Mutating a helical minibinder against a glyoxalase

The target is a glyoxalase, or possibly one domain of it. Its binding site is a face of beta strands bordered by loops, with exposed hydrophobic side chains, accessible backbone groups and several acidic residues.

Target sequence: MRITATAVSLNVDDVPASVAFLTRHFGFEEVMSADGFSSLAREDAANVIFLRRGLEVLPEGFREQRAAGLILAFTVEDLDGEYARLREEGAPVVLPLREEPWGERLFQVQDPNGVLIELVSWEKPGK

The binder has 64 residues and meets this site with two helices.

Starting binder: SKLKKSIKKLKEEMEEFKKQYEERIKNAGPKDAKLVEKAFMTMMAVMETLLAMLEKELEEEENQ

Here is the predicted structure of the unmutated complex.
Amino acid sequence: MRITATAVSLNVDDVPASVAFLTRHFGFEEVMSADGFSSLAREDAANVIFLRRGLEVLPEGFREQRAAGLILAFTVEDLDGEYARLREEGAPVVLPLREEPWGERLFQVQDPNGVLIELVSWEKPGK
Amino acid sequence: SKLKKSIKKLKEEMEEFKKQYEERIKNAGPKDAKLVEKAFMTMMAVMETLLAMLEKELEEEENQ
């Protein structure tokens, strides 16, 4: 199997707020939009789609579901630099920068709809 | 019915996204064209799935 495109579609209460969070802090571009629909992209990440929870055009069994129980994780080169930048930009840090016993370094921010975004590096500090 | 209205509205939104795609692709360079095409294709795939789910709900309602 060869995958040629990847997207994650997330039902959120406030689509503009999640769009602004990804465009401001993570360099995504909103490529297309309509009332309650947004498609975001950047070259080096999966596409992200936001759907407004409660839209009548959504199927009944799906319409009221919230994007929950997921983490958007990005492996980045300069984790310390990204941590400082996101704090300066005012992104809410919900898990401060830490190192796990297995060598993973990470922190998490949360968008206005409660979507968790984790930044990760596997490069050990202080070689 | 509400389902028929929802199906009609979803199809209208799919046509709107097609128009946005056509406008964005007109003058896109090769790199931008790939970005725009992937964003369009993935959004349309999601909307086609939503449409299929609505059409199934309508079929079930009409078979009562």

All structures here are computed, and every outcome is a prediction drawn from a modeled interface rather than a measurement. Mutations are always in the binder, and each mutant is built on and compared with the current lead, initially the starting design.

The first mutant is K9L+F17S. In helix 1, K9 rests against target V57, while F17 covers target M32, S33, A34 and F37. Predicted affinity is far lower. Both replacements only graze the target, and binder L10 loses target F37. A small polar serine probably leaves this patch poorly covered, though K9L may share the cost.

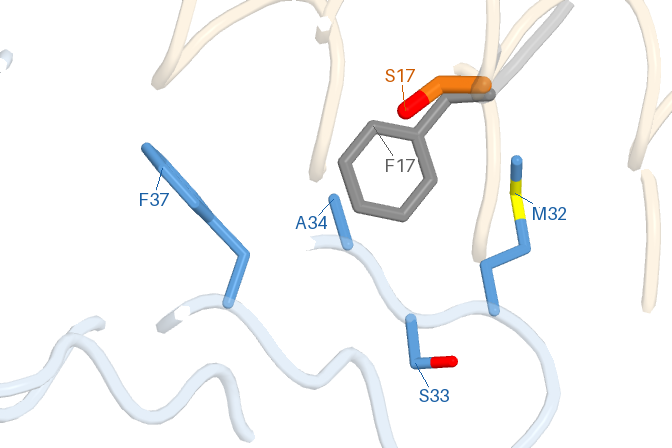
F17S beside target M32, S33, A34 and F37, with the old side chain gray, the new one orange and target residues blue. Throughout, dashed lines are the polar contacts of just the one model drawn; the text counts only contacts that most of the models share.

K38Y+L54V alters helix 2, where K38 has a backbone hydrogen bond with target N47 and L54 touches target P59. The ranking is essentially unchanged. Y38 keeps the bond and adds contact with target A5, and V54 still reaches the proline, so the main interactions survive.

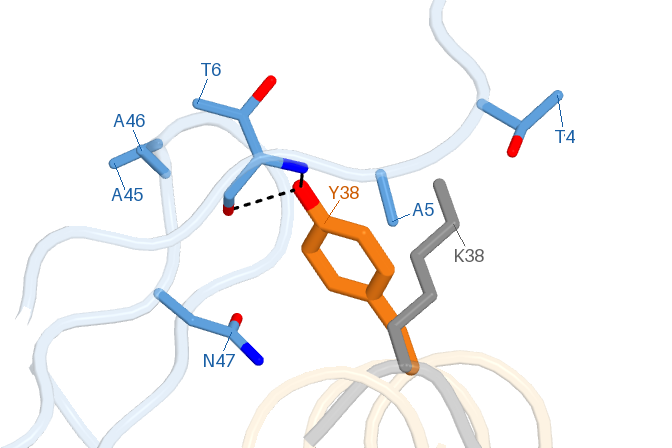
K38Y near target A5, A45 and N47.

K38R+E57Q changes the same lysine along with E57, which touches target P59 and hydrogen-bonds to the backbone of target E60. This mutant ranks higher and becomes the current lead. R38 adds a hydrogen bond to the backbone of target R42, and Q57 keeps the bond to E60. Arginine suits a loop with exposed carbonyls, while glutamine removes a negative charge near a glutamate. Either could account for the gain.

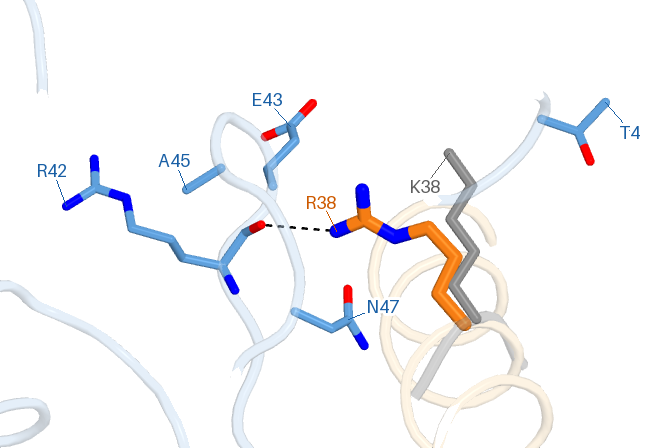
K38R near target R42, E43, A45 and N47.

In K2V+L35A, K2 starts out brushing target E56, and L35 in helix 2 lies against target A41 and R42. The pair is predicted to weaken binding. V2 makes no lasting contact, A35 hardly reaches A41, and binder R38 loses its bond to R42. Alanine may be too short to support this edge of the interface.

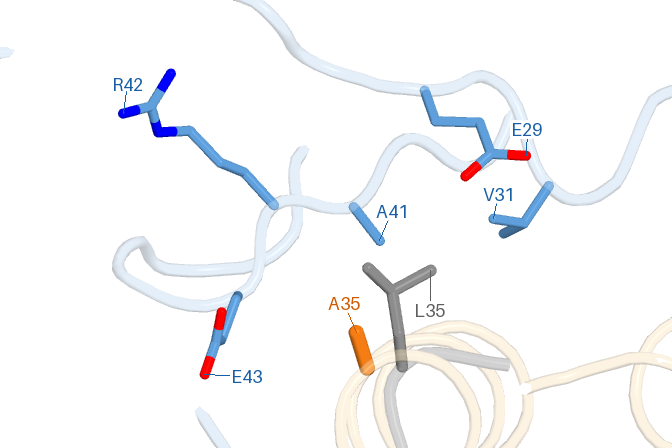
L35A near target A41, R42 and E43.

F17Y+Q57R replaces the ring over target M32 through F37 and the glutamine bonded to target E60. It ranks far lower. Y17 retains only M32 and S33, and R57 loses the hydrogen bond despite its complementary charge. With both anchors disturbed, the blame cannot be divided.

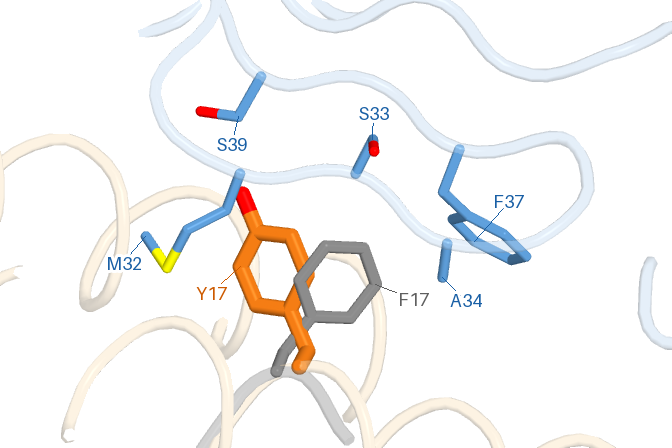
F17Y near target M32, S33, A34 and F37.

E13L+E16G changes two helix 1 glutamates: E13 skims target A34 and F37, and E16 has no stable target contact. Predicted affinity is higher, and this becomes the current lead, keeping R38 and Q57. L13 settles against F37, although binder L10 loses its hold there, and G16 stays out of contact. Leucine plausibly suits an aromatic neighbor better than a carboxylate does, and both mutations remove negative charge facing an acidic target.

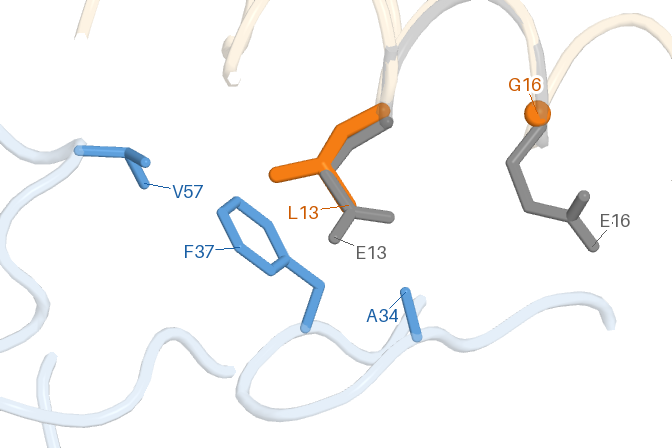
E13L+E16G with target A34, F37 and V57.

F17I+A39Y pairs the phenylalanine on the target's M32 patch with A39 in helix 2, which touches target V31 and has a backbone hydrogen bond with target S39. The mutant ranks lower. I17 misses target F37, while Y39 reaches target A41 but gives up the bond. Binder L35 loses A41, suggesting that the tyrosine crowds its neighbors.

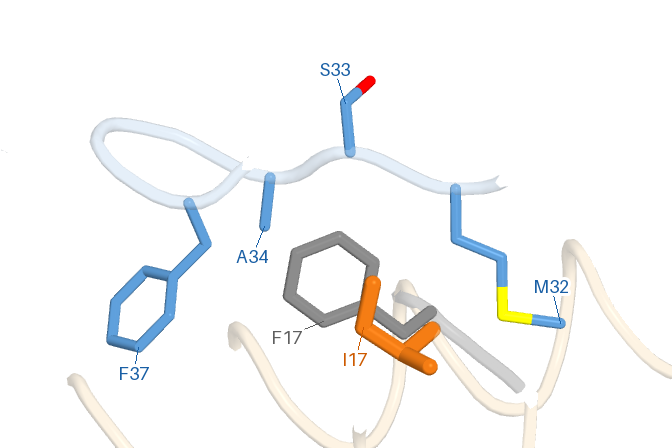
F17I near target M32, S33, A34 and F37.

L35K+F40L involves the leucine against target A41 and R42 and a helix 2 phenylalanine against target M32. Predicted affinity holds steady. K35 forms a salt bridge with target E29, and L40 still touches M32. Binder R38 loses hydrogen bonds to the target loop, which may offset the new charge pair.

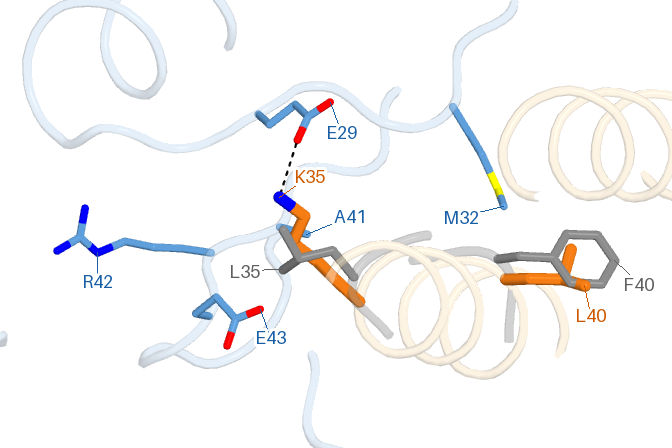
L35K+F40L near target E29, M32, A41 and R42.

F17Y+R38Q changes the ring on the M32 patch and the arginine, which in the current lead hydrogen-bonds to target N47 and the backbone of target R42, E43 and A45. It is predicted to weaken binding. This time Y17 keeps the whole patch and adds hydrogen bonds to the backbone of target A34 and F37, whereas Q38 scarcely meets the target. The contacts point to position 38, without isolating it.

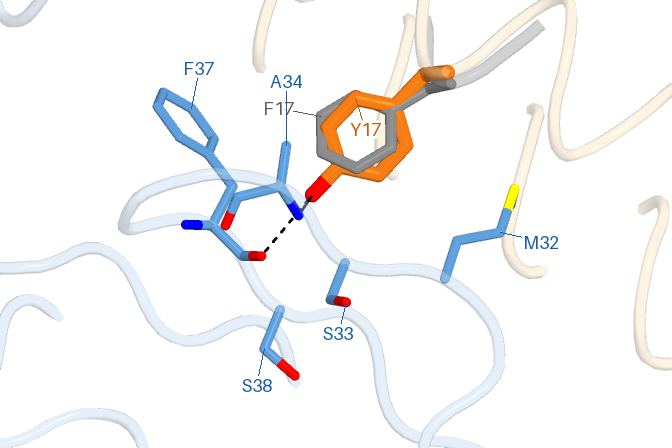
F17Y near target M32, A34, F37 and S38.

In F17V+T42L, the residues replaced are F17 on its patch and T42 in helix 2, which touches target A7 and hydrogen-bonds to target N47. The ranking stays about level. V17 reaches only M32, but L42 spreads over target A5, T6, A7 and N47, and binder L10 and L13 gain contacts. The added packing may make up for the missing ring.

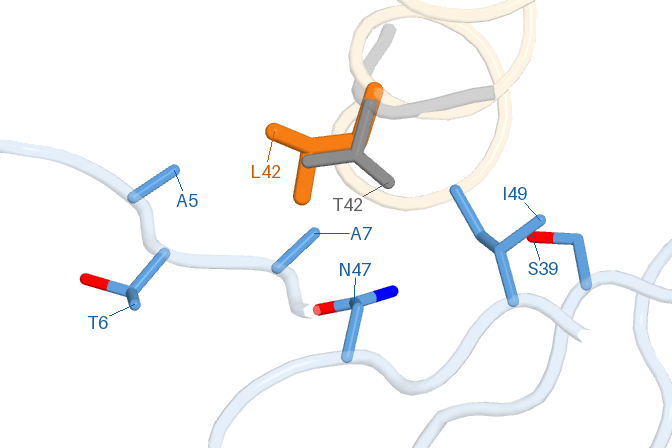
T42L near target A5, T6, A7 and N47.

R38W+A39F alters the arginine bonded to the target loop and the alanine beside target V31. Predicted affinity is far lower. W38 lies against target A5, A46 and N47, and F39 against target V31 and M32, but the hydrogen bonds at both positions disappear. Adjacent rings are probably too bulky for so close an approach.

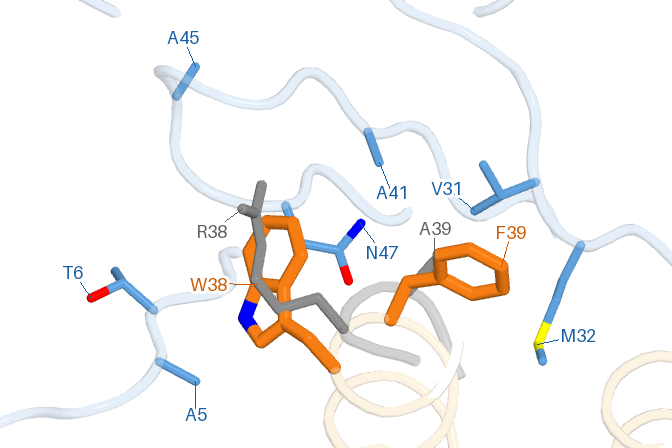
R38W+A39F near target A5, V31, M32 and N47.

L13I+V46M concerns L13, against target F37, and V46 in helix 2, against target S9 and I49. There is no clear change in rank. Both replacements keep the same partners, so these positions appear to accept hydrophobic side chains of differing shape.

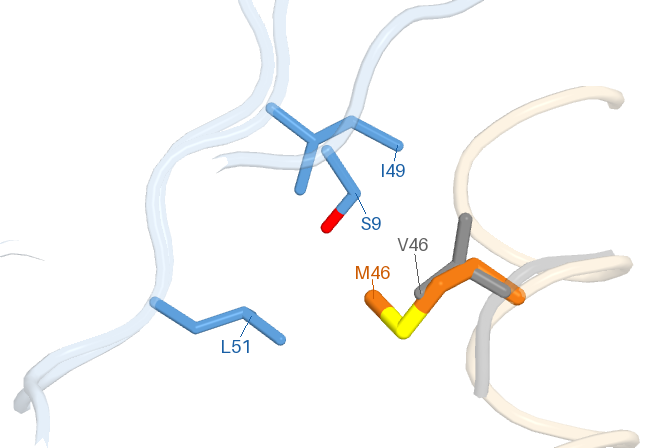
V46M near target S9, I49 and L51.

F17V+F40N removes the two phenylalanines that share target M32. Predicted affinity is about the same. V17 and N40 both still touch it, while binder L10 and L13 gain contacts with target V57 and L13 also reaches target A34. Those leucines may compensate, and neither ring appears indispensable in this lead.

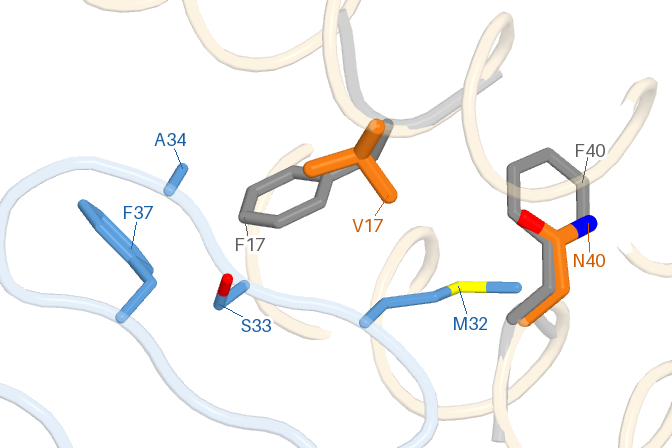
F17V+F40N near target M32, S33, A34 and F37.

L10E+Q20E changes helix 1, where L10 lightly contacts target F37 and V57, and Q20 touches target M32 and hydrogen-bonds to the backbone of target S33. The mutant ranks far lower. E10 only skims V57, and E20 loses the hydrogen bond. A carboxylate cannot donate to a backbone carbonyl as an amide can, and the extra negative charge is probably unwelcome on this acidic surface.

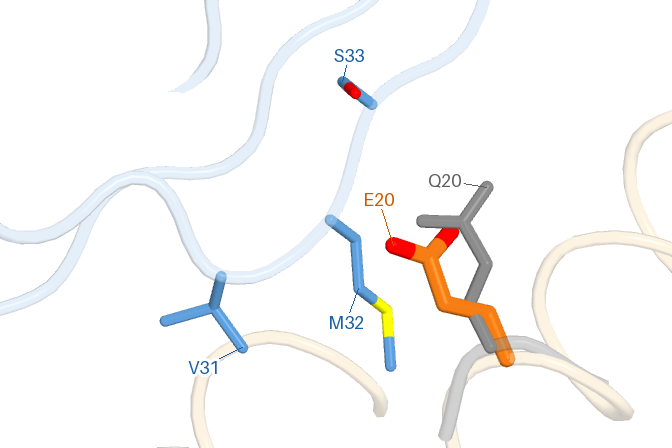
Q20E near target V31, M32 and S33.

A39W+M53I replaces the alanine by target V31 and S39, and a helix 2 methionine against target P59 and F62. Predicted affinity is lower. W39 reaches target A41 but loses the bond to S39, and I53 no longer meets F62. As with the other rings at 39, binder Q20 loses target M32 and binder L35 loses A41, consistent with crowding.

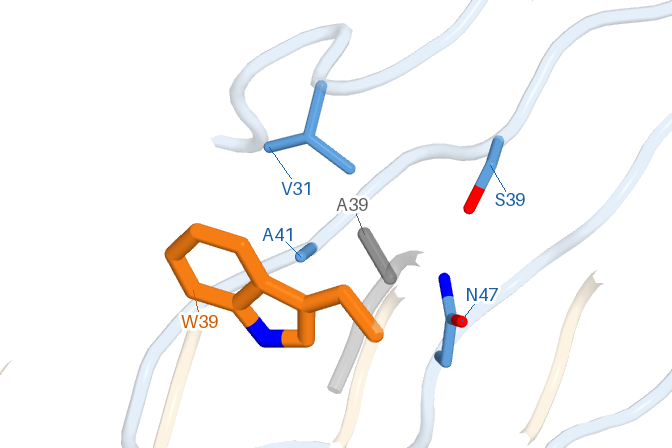
A39W near target V31, S39, A41 and N47.

L10M+R38K changes the leucine grazing target F37 and V57 and the arginine bonded to the target loop. It ranks about the same. M10 sits against V57, and K38 keeps only the backbone bond with target N47. Either better helix 1 packing compensates, or arginine's extra bonds matter less than they appear to.

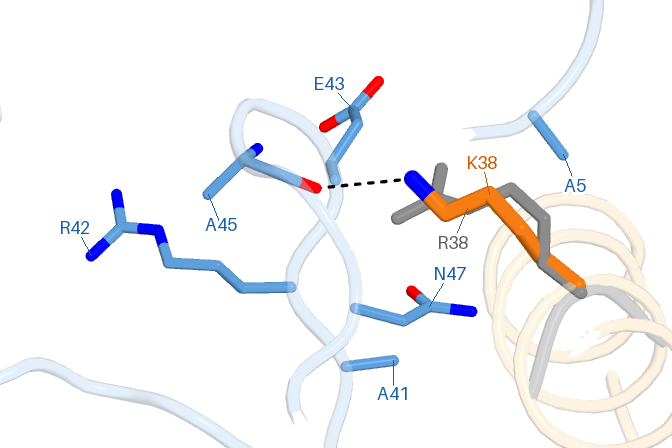
R38K near target R42, E43, A45 and N47.

L13T+R38Y swaps the leucine on target F37 and that same arginine. This pair is predicted to weaken binding. T13 still touches F37, and Y38 touches target A5 but drops the loop bonds. Since tyrosine was tolerated in place of lysine earlier, the smaller, more polar threonine may well contribute to the loss.

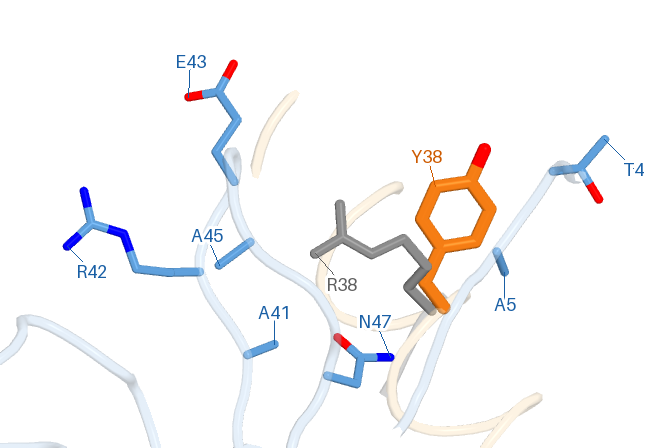
R38Y near target A5, R42, E43 and N47.

L35I+A39T modifies the leucine against target A41 and R42 and the alanine by target V31 and S39. Predicted affinity hardly moves. I35 shifts to target E43, while T39 touches target V31 and M32 and hydrogen-bonds to target N47. Threonine seems small enough to fit, and its new bond may replace the one lost with S39.

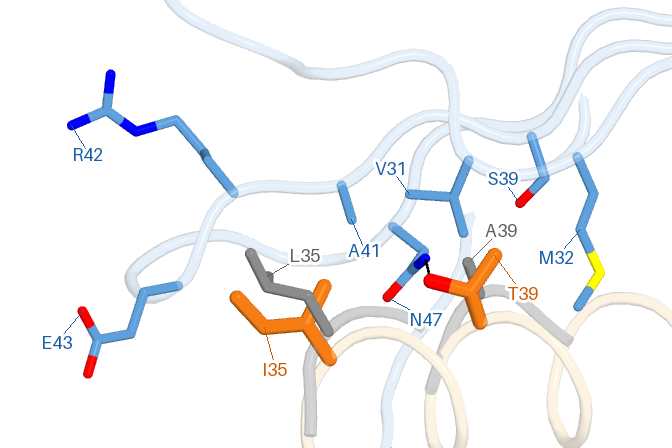
L35I+A39T near target V31, M32, E43 and N47.

L35I+T42L changes that leucine together with the threonine that meets target A7 and N47. The result ranks level with the current lead. I35 makes only glancing contact, and L42 again covers target A5 through A7, while both it and binder R38 give up hydrogen bonds. Packing and polar contacts appear to trade evenly.

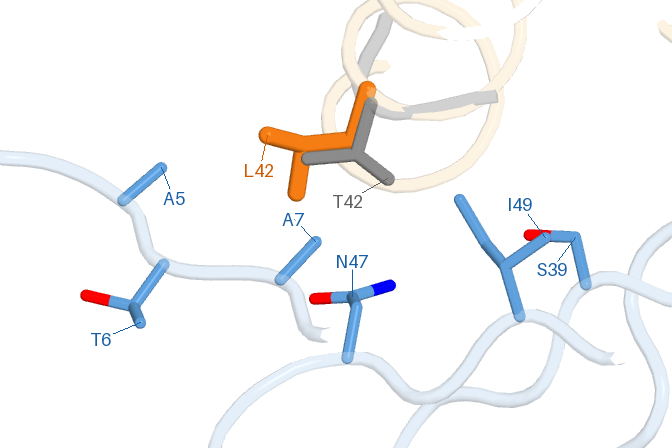
T42L beside target A5, A7, N47 and I49.

The best design overall carries E13L+E16G+K38R+E57Q. It ranks higher than the starting binder, and its interface is predicted with confidence.

Final binder: SKLKKSIKKLKELMEGFKKQYEERIKNAGPKDAKLVERAFMTMMAVMETLLAMLEKQLEEEENQ

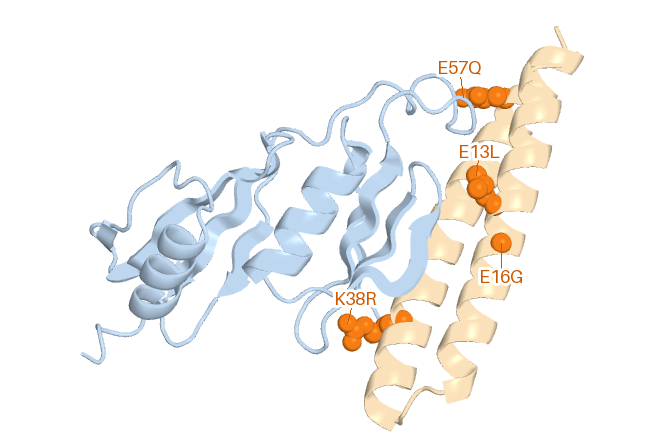
The whole final complex, with the target pale blue, the binder pale orange and side chains that differ from the start as orange spheres.

Against this target, the predictions favor hydrophobic cover from helix 1 over target M32 and F37: leucine or isoleucine at binder position 13, and phenylalanine at 17, although valine is tolerated there when nearby leucines gain contacts. Binder Q20 and R24 line the same stretch, hydrogen-bonding to the target backbone, with R24 also pairing with target E29.

In helix 2, the predictions favor a side chain larger than alanine at 35, arginine or lysine at 38, and a small residue such as alanine or threonine at 39. Positions 40, 42 and 46 allow some variety. Hydrophobic binder residues 43, 46, 47, 50, 53 and 54 cover target F37, I49 and the loop around P59, and a neutral glutamine at 57 bonds to the backbone of target E60.

The changes to avoid are aromatic rings at binder position 39, serine at 17, and added glutamates at 10 and 20. Because every mutation came with a partner, these are patterns in the predictions rather than isolated effects of single residues.